User: Which surface of human Golgin subfamily A member 7 does this 70-residue minibinder cover?

Target: MRPQQAPVSGKVFIQRDYSSGTRCQFQTKFPAELENRIDRQQFEETVRTLNNLYAEAEKLGGQSYLEGCLACLTAYTIFLCMETHYEKVLKKVSKYIQEQNEKIYAPQGLLLTDPIERGLRVIEITIYEDRGMSSGR

Starting binder: SLREMQLAILEYRFREIPQVAEWAKDDLNILINQTDSPAMQIKYFMEVLRQQTPVFKHFMRKKKAEELNQ

Predicted complex (target, then binder):
Amino acid sequence: MRPQQAPVSGKVFIQRDYSSGTRCQFQTKFPAELENRIDRQQFEETVRTLNNLYAEAEKLGGQSYLEGCLACLTAYTIFLCMETHYEKVLKKVSKYIQEQNEKIYAPQGLLLTDPIERGLRVIEITIYEDRGMSSGR
Amino acid sequence: SLREMQLAILEYRFREIPQVAEWAKDDLNILINQTDSPAMQIKYFMEVLRQQTPVFKHFMRKKKAEELNQ
């Protein structure tokens, strides 16, 4: 087993924004370490798309607890549907991350790690050196 | 207290993957500090359970795969 040599130059973590409650939302601020590796607009679109997908997972509409008596019977069904819907969205996120890595991040020497591997707490971006050289073409 | 009971429930429910139990407890503590309302604290507890259950299933599946290889 080889000792780990640094093909990894560093890591960037995009923090989860807890200010809007339980909705899984990540900060869109562009980290300076990626400035010369990836277009700011593509990064912001990636994070916005992820945020929109996670927001979609929450849209089964738990706005009112005052319908609670009716919701006792439907809460069991809604709980099961929201859990299943959430799992489907997490699979969409995994597929989107795979596509983003192949098309945008890997060519620039970056690897986007699915937040599910970090408990939905951060987006981890690994920065490699001397990889993804499309040789300036 | 309500917080202590909620943390104990999370620890027990996710005990098979201690890392998920810790993540769930951390999320709950962050969210509970944002409100003084017991109703909102209960809502946050239920939502943390909902969000972390798929994460727990993900790691349980990985654990079973590793046990099969041993």

Model: The modelled site spans several helices and loops, mixing charged side chains with aromatic and aliphatic ones. All structures and outcomes here are computed, not measured.

User: What does W23F, in binder helix 2, do?

Model: It ties with the start in silico and is dropped. Neither version docks convincingly, so there are no contacts to compare.

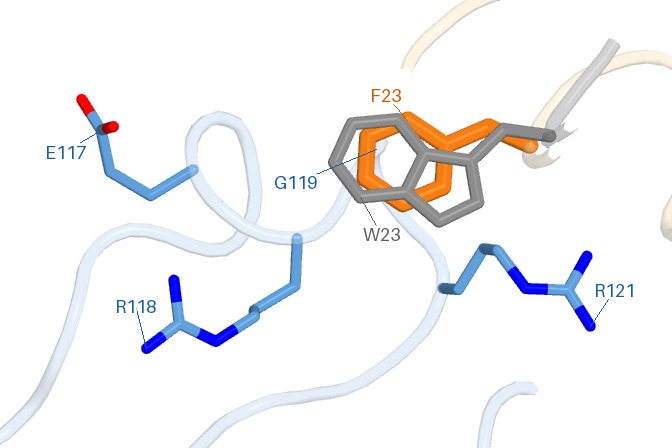
W23F near target Arg118 and Arg121, with the old side chain gray, the new orange and target residues blue. Dashes in these pictures mark polar contacts in a single prediction; the text goes by what most predictions agree on, which may be fewer bonds.

User: And E47K, in helix 3?

Model: This mutant far outperforms the start in silico and becomes the incumbent, the design that further mutations build on. A defined pose appears, with Lys47 against target Thr22 and salt-bridged to target Glu58. The charge reversal plausibly turns repulsion into attraction.

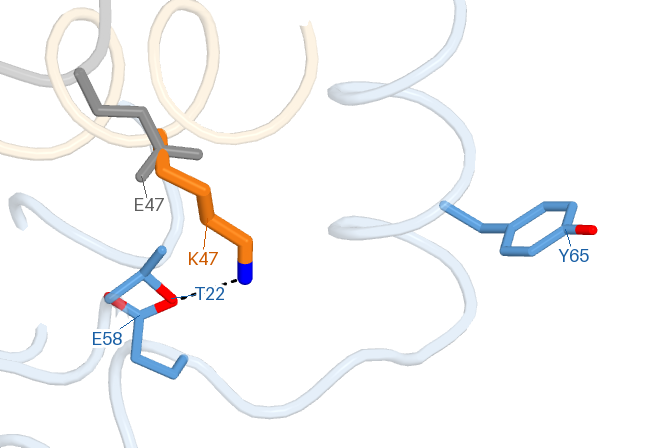
E47K with target Thr22, Glu58 and Tyr65.

User: What about A8S/D26E/K47E/R61K?

Model: It is predicted to weaken binding greatly, and no reliable pose remains. Losing the bridge to target Glu58 is the likeliest cause, since the other replaced residues have little or no target contact.

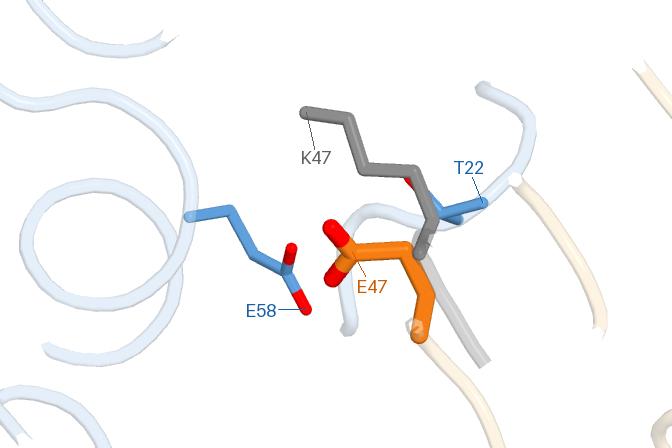
K47E with target Thr22 and Glu58.

User: How does D27L/L31Y/Q34R/F59H fare?

Model: It is predicted to strengthen binding, and all four mutations carry forward. In helix 2, Leu27 gives up aspartate's salt bridges to target Arg16 and Arg121, while Tyr31 adds hydrogen bonds to target Arg16 and the Thr22 backbone. Arg34 keeps glutamine's bond to the target Tyr18 backbone. In helix 3, His59 still rests on target Glu117 and adds a bond to the target Ile116 backbone. No single mutation can take the credit.

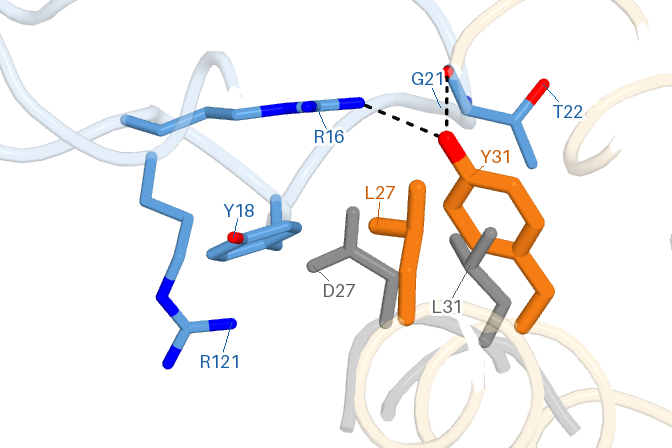
L31Y/D27L with target Arg16, Tyr18, Thr22 and Arg121.

User: What happens with V55N?

Model: It underperforms badly in silico. Val55, in helix 3, lies against target Gly119 and Leu120, whereas the mutant has no dependable pose. Burying a polar amide there is probably costly.

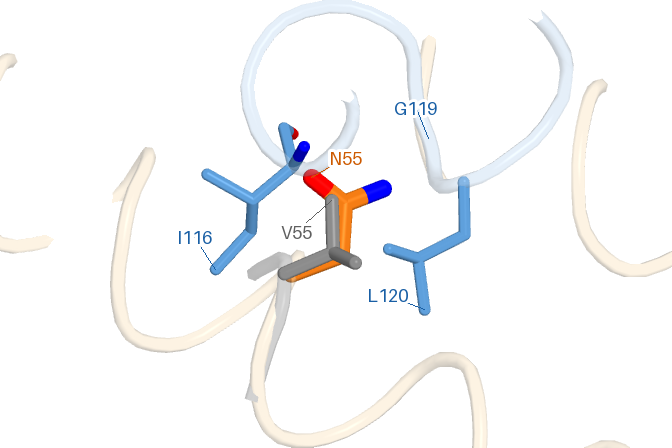
V55N with target Ile116, Gly119 and Leu120.

User: And Q52I, in the same helix?

Model: Predicted binding is about level, so Gln52 stays. Isoleucine loses the hydrogen bond to the target Gly119 backbone, but contacts gained elsewhere, such as binder Val55 with target Ile116, may compensate.

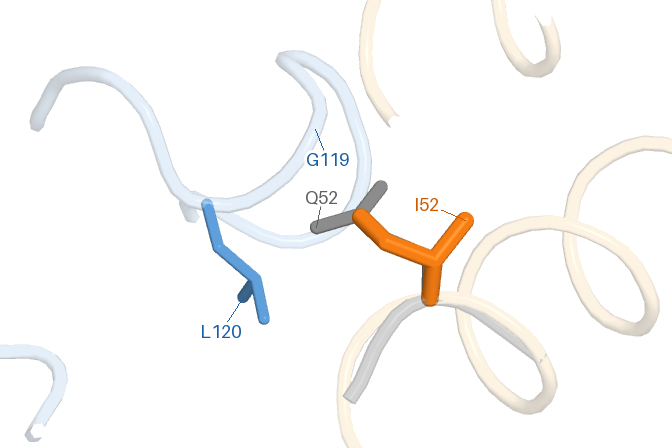
Q52I with target Gly119 and Leu120.

User: What about T53L/P54Y/V55I/H58M?

Model: This mutant falls far below the incumbent in silico. Leu53 and Ile55 reach additional hydrophobic target residues, but Tyr54 loses proline's contact with target Glu87, and Met58 loses histidine's hydrogen bond to target Glu117. The added bulk may fit poorly, though no one mutation is isolated.

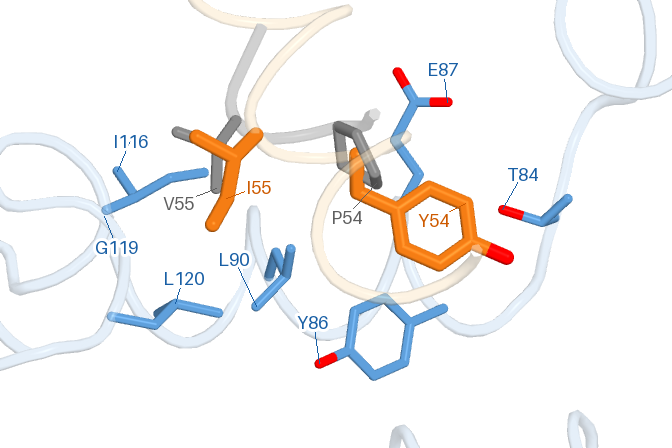
P54Y/V55I with target Tyr86, Glu87, Leu90, Ile116 and Leu120.

User: How does R15K/L27D/Y31L/R34Q compare?

Model: Much weaker binding is predicted, with no credible pose. Binder Arg15, in a loop, has no lasting target contact, so suspicion falls on the helix 2 reversions, which remove Tyr31's hydrogen bonds. Yet an earlier incumbent docks with those same helix 2 residues, so the explanation is incomplete.

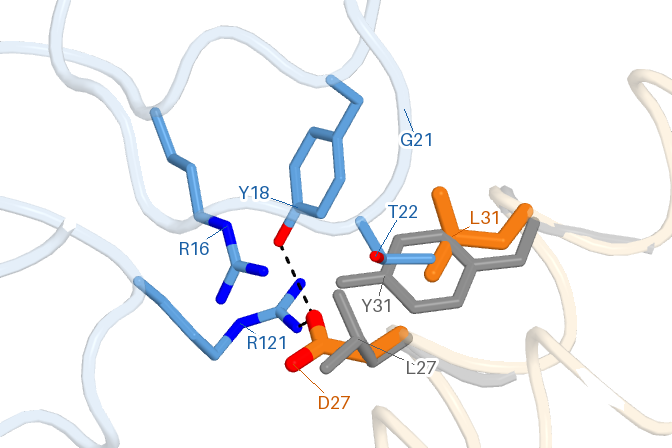
Y31L/L27D with target Arg16, Tyr18, Thr22 and Arg121.

User: And K43Y, in helix 3?

Model: It makes little difference in silico and is not kept. Lys43 has no stable target partner, and tyrosine only grazes target Thr22, suggesting a peripheral position.

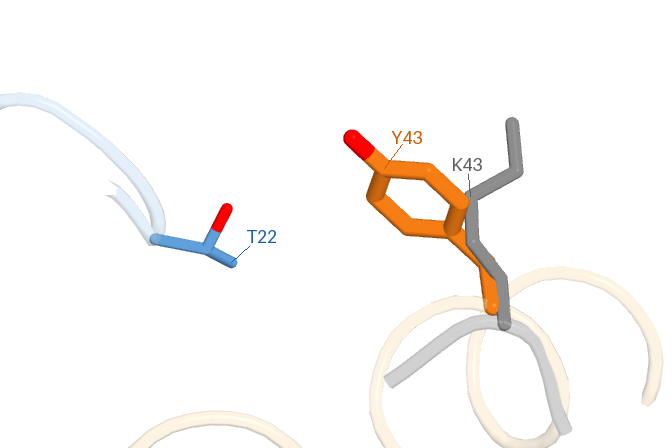
K43Y with target Thr22.

User: What does K47Q do?

Model: It is predicted to weaken binding. In this incumbent Lys47 hydrogen-bonds to target Thr22, while glutamine bonds to target Glu58 instead. A neutral amide probably complements that acidic spot less well than a positive charge.

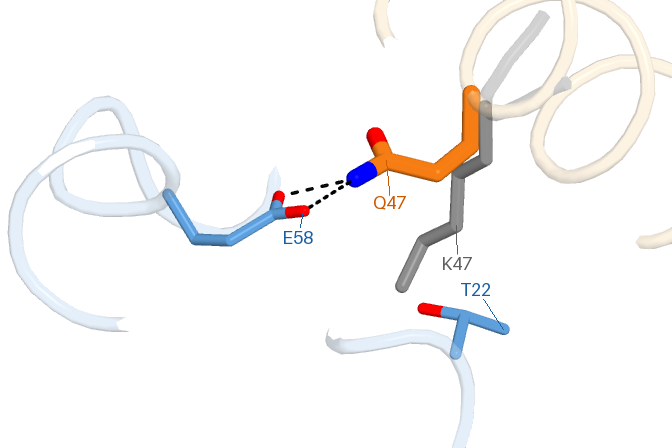
K47Q with target Thr22 and Glu58.

User: And R34K?

Model: The mutant underperforms in silico. Lys34 touches target Gly21 but lacks arginine's hydrogen bond to the target Tyr18 backbone. Glutamine also makes that bond, so bonding geometry may matter more here than charge.

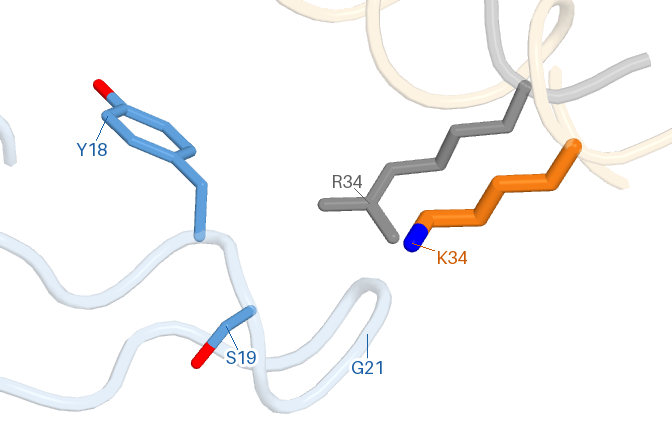
R34K with target Tyr18, Ser19 and Gly21.

User: What about W23Q?

Model: Predicted binding weakens sharply. Trp23 lies across target Arg118, Gly119 and Arg121, and with glutamine the binder no longer docks reliably. A broad aromatic face suits arginine side chains and exposed backbone, which a small amide presumably cannot cover.

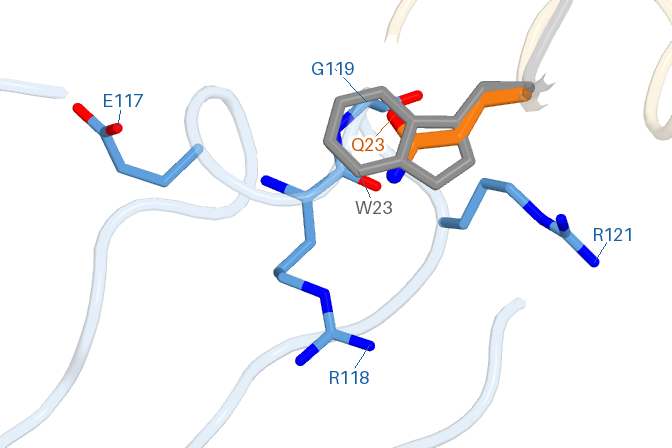
W23Q with target Arg118, Gly119 and Arg121.

User: How does L49V, in helix 3, fare?

Model: It roughly matches the incumbent in silico, so Leu49 remains. The shorter valine loses touch with target Tyr76 and Phe79, perhaps offset by binder Phe45 and Met46 reaching target Cys72 and Cys69.

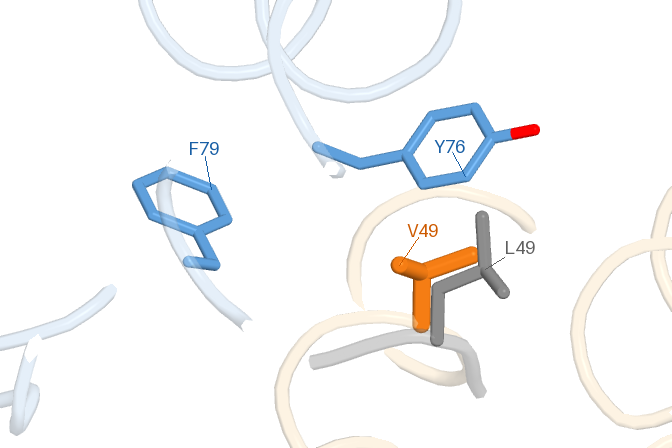
L49V with target Tyr76 and Phe79.

User: And F45M, a turn away?

Model: It slightly outperforms the incumbent in silico and replaces it. Both side chains lean on target Tyr76, so that contact does not explain the gain. Flexible methionine may let the helix settle differently: binder Gln51 trades a hydrogen bond with target Tyr86 for one with the target Thr22 backbone, and binder His59 gains one to the target Glu117 backbone.

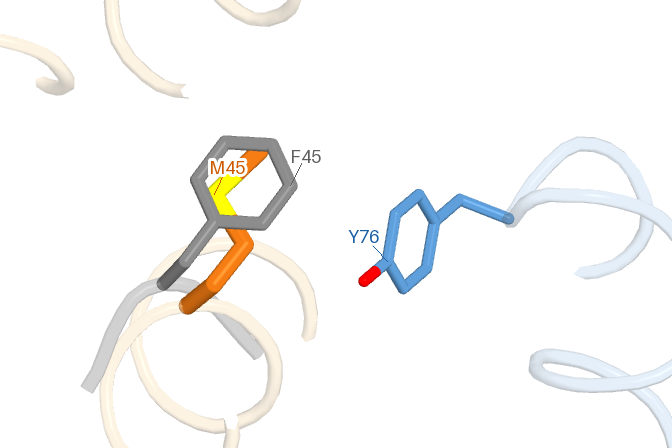
F45M with target Tyr76.

User: What comes of Y12E/D26E/I32L/Q52I?

Model: Predicted binding is essentially unchanged, and none is adopted. Binder positions 12 and 32 make no persistent target contact either way, Glu26 preserves the salt bridge to target Arg121, and Ile52 merely brushes target Gly119, where glutamine forms a hydrogen bond.

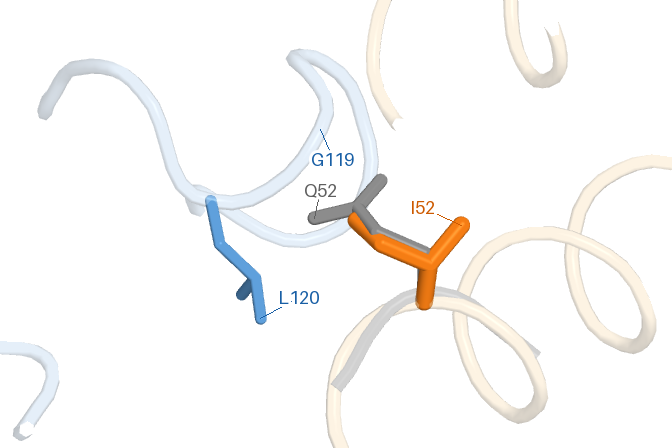
Q52I with target Gly119 and Leu120.

User: And P54A?

Model: It underperforms in silico. Pro54, in helix 3, sits against target Glu87 and Leu90, which alanine only skims. Proline's compact ring seems to fill this spot better.

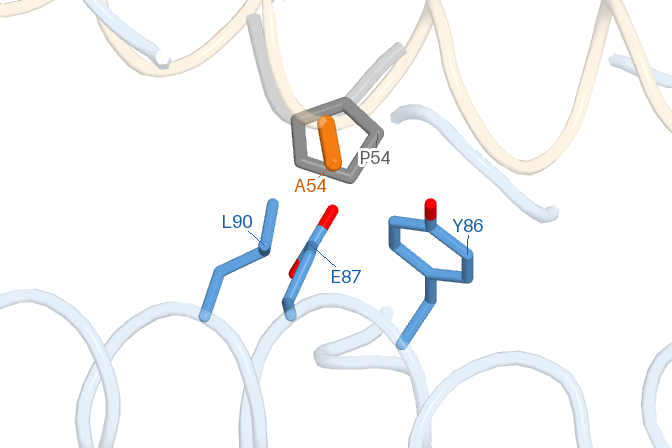
P54A with target Tyr86, Glu87 and Leu90.

User: What about D26E alone?

Model: It is predicted to weaken binding slightly. Either acid bridges from helix 2 to target Arg121, so the contacts offer no clear reason.

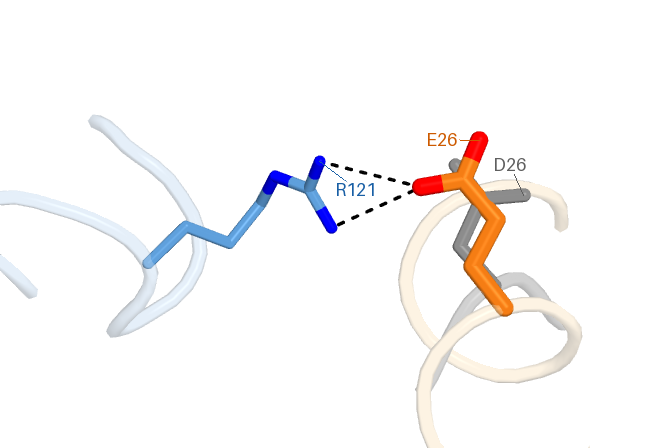
D26E with target Arg121.

User: How does W23N/M45F/Q52T/P54N compare?

Model: It underperforms by a wide margin in silico and has no trustworthy pose. It removes both Trp23's cover over target Arg118 and Arg121 and Pro54's fit against target Leu90. The single mutants make those losses likely contributors, though their shares are unknown.

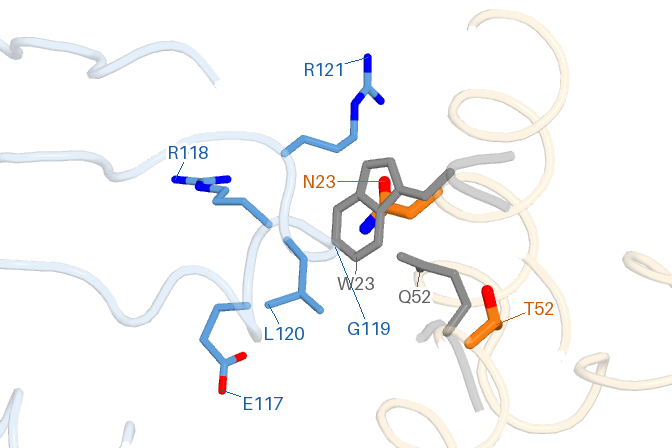
W23N/Q52T with target Arg118, Gly119, Leu120 and Arg121.

User: And I42V?

Model: The prediction hardly moves, and the incumbent stands. Neither side chain at this helix 3 position engages the target consistently.

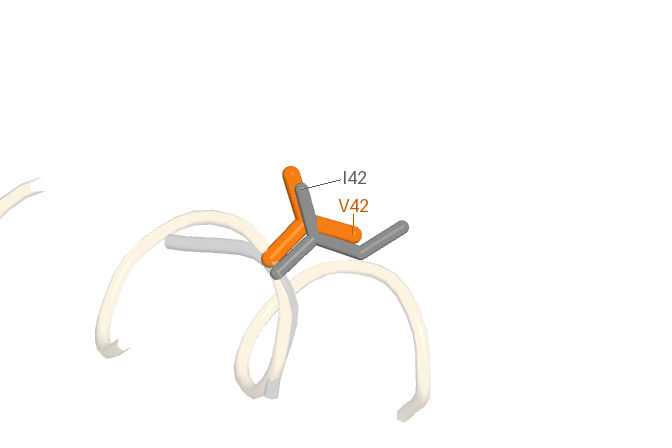
I42V, with no target residue near enough to draw.

User: Which design is best overall?

Model: The one carrying D27L/L31Y/Q34R/F45M/E47K/F59H. It far outperforms the start in silico, although its interface is predicted with only moderate confidence.

Its sequence: SLREMQLAILEYRFREIPQVAEWAKDLLNIYINRTDSPAMQIKYMMKVLRQQTPVFKHHMRKKKAEELNQ

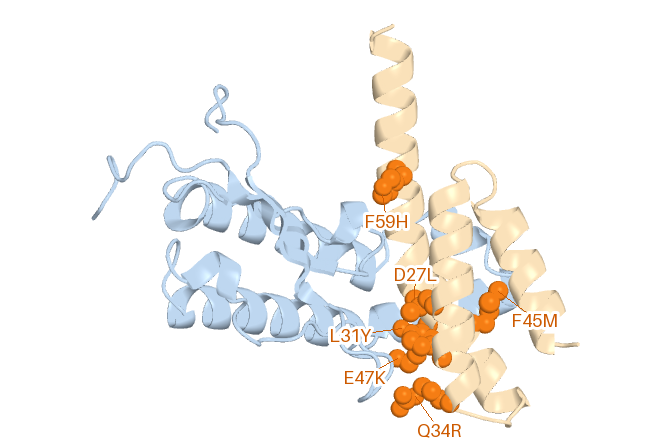
The whole final complex, with the target pale blue, the binder pale orange and side chains that differ from the start as orange spheres.

User: So what does this target want from a binder?

Model: The predictions most clearly favor a positive charge at binder position 47, beside target Glu58 and Thr22. Glutamine does worse there, and glutamate far worse. They also favor close nonpolar fits: Trp23 across target Arg118 and Arg121, compact Pro54 against target Glu87 and Leu90, and Val55 on target Gly119 and Leu120.

Hydrogen-bond donors that reach the target backbone, namely binder Tyr31, Arg34 and His59, are favored as a group with Leu27, and arginine beats lysine at position 34. Binder Met45, on target Tyr76, and binder Asp26, paired with target Arg121, are mild preferences. The final model also has salt bridges from binder Arg50, Lys57 and Lys62 to target Glu67, Glu87 and Glu117, respectively, though no mutant probes them.

Binder positions 42, 43, 49 and 52 tolerate the single substitutions tried, without benefit. The predictions argue against an acid at 47, a polar amide at 23 or 55, trimming Pro54 to alanine, and loading positions 53, 54, 55 and 58 together with bulky hydrophobic side chains.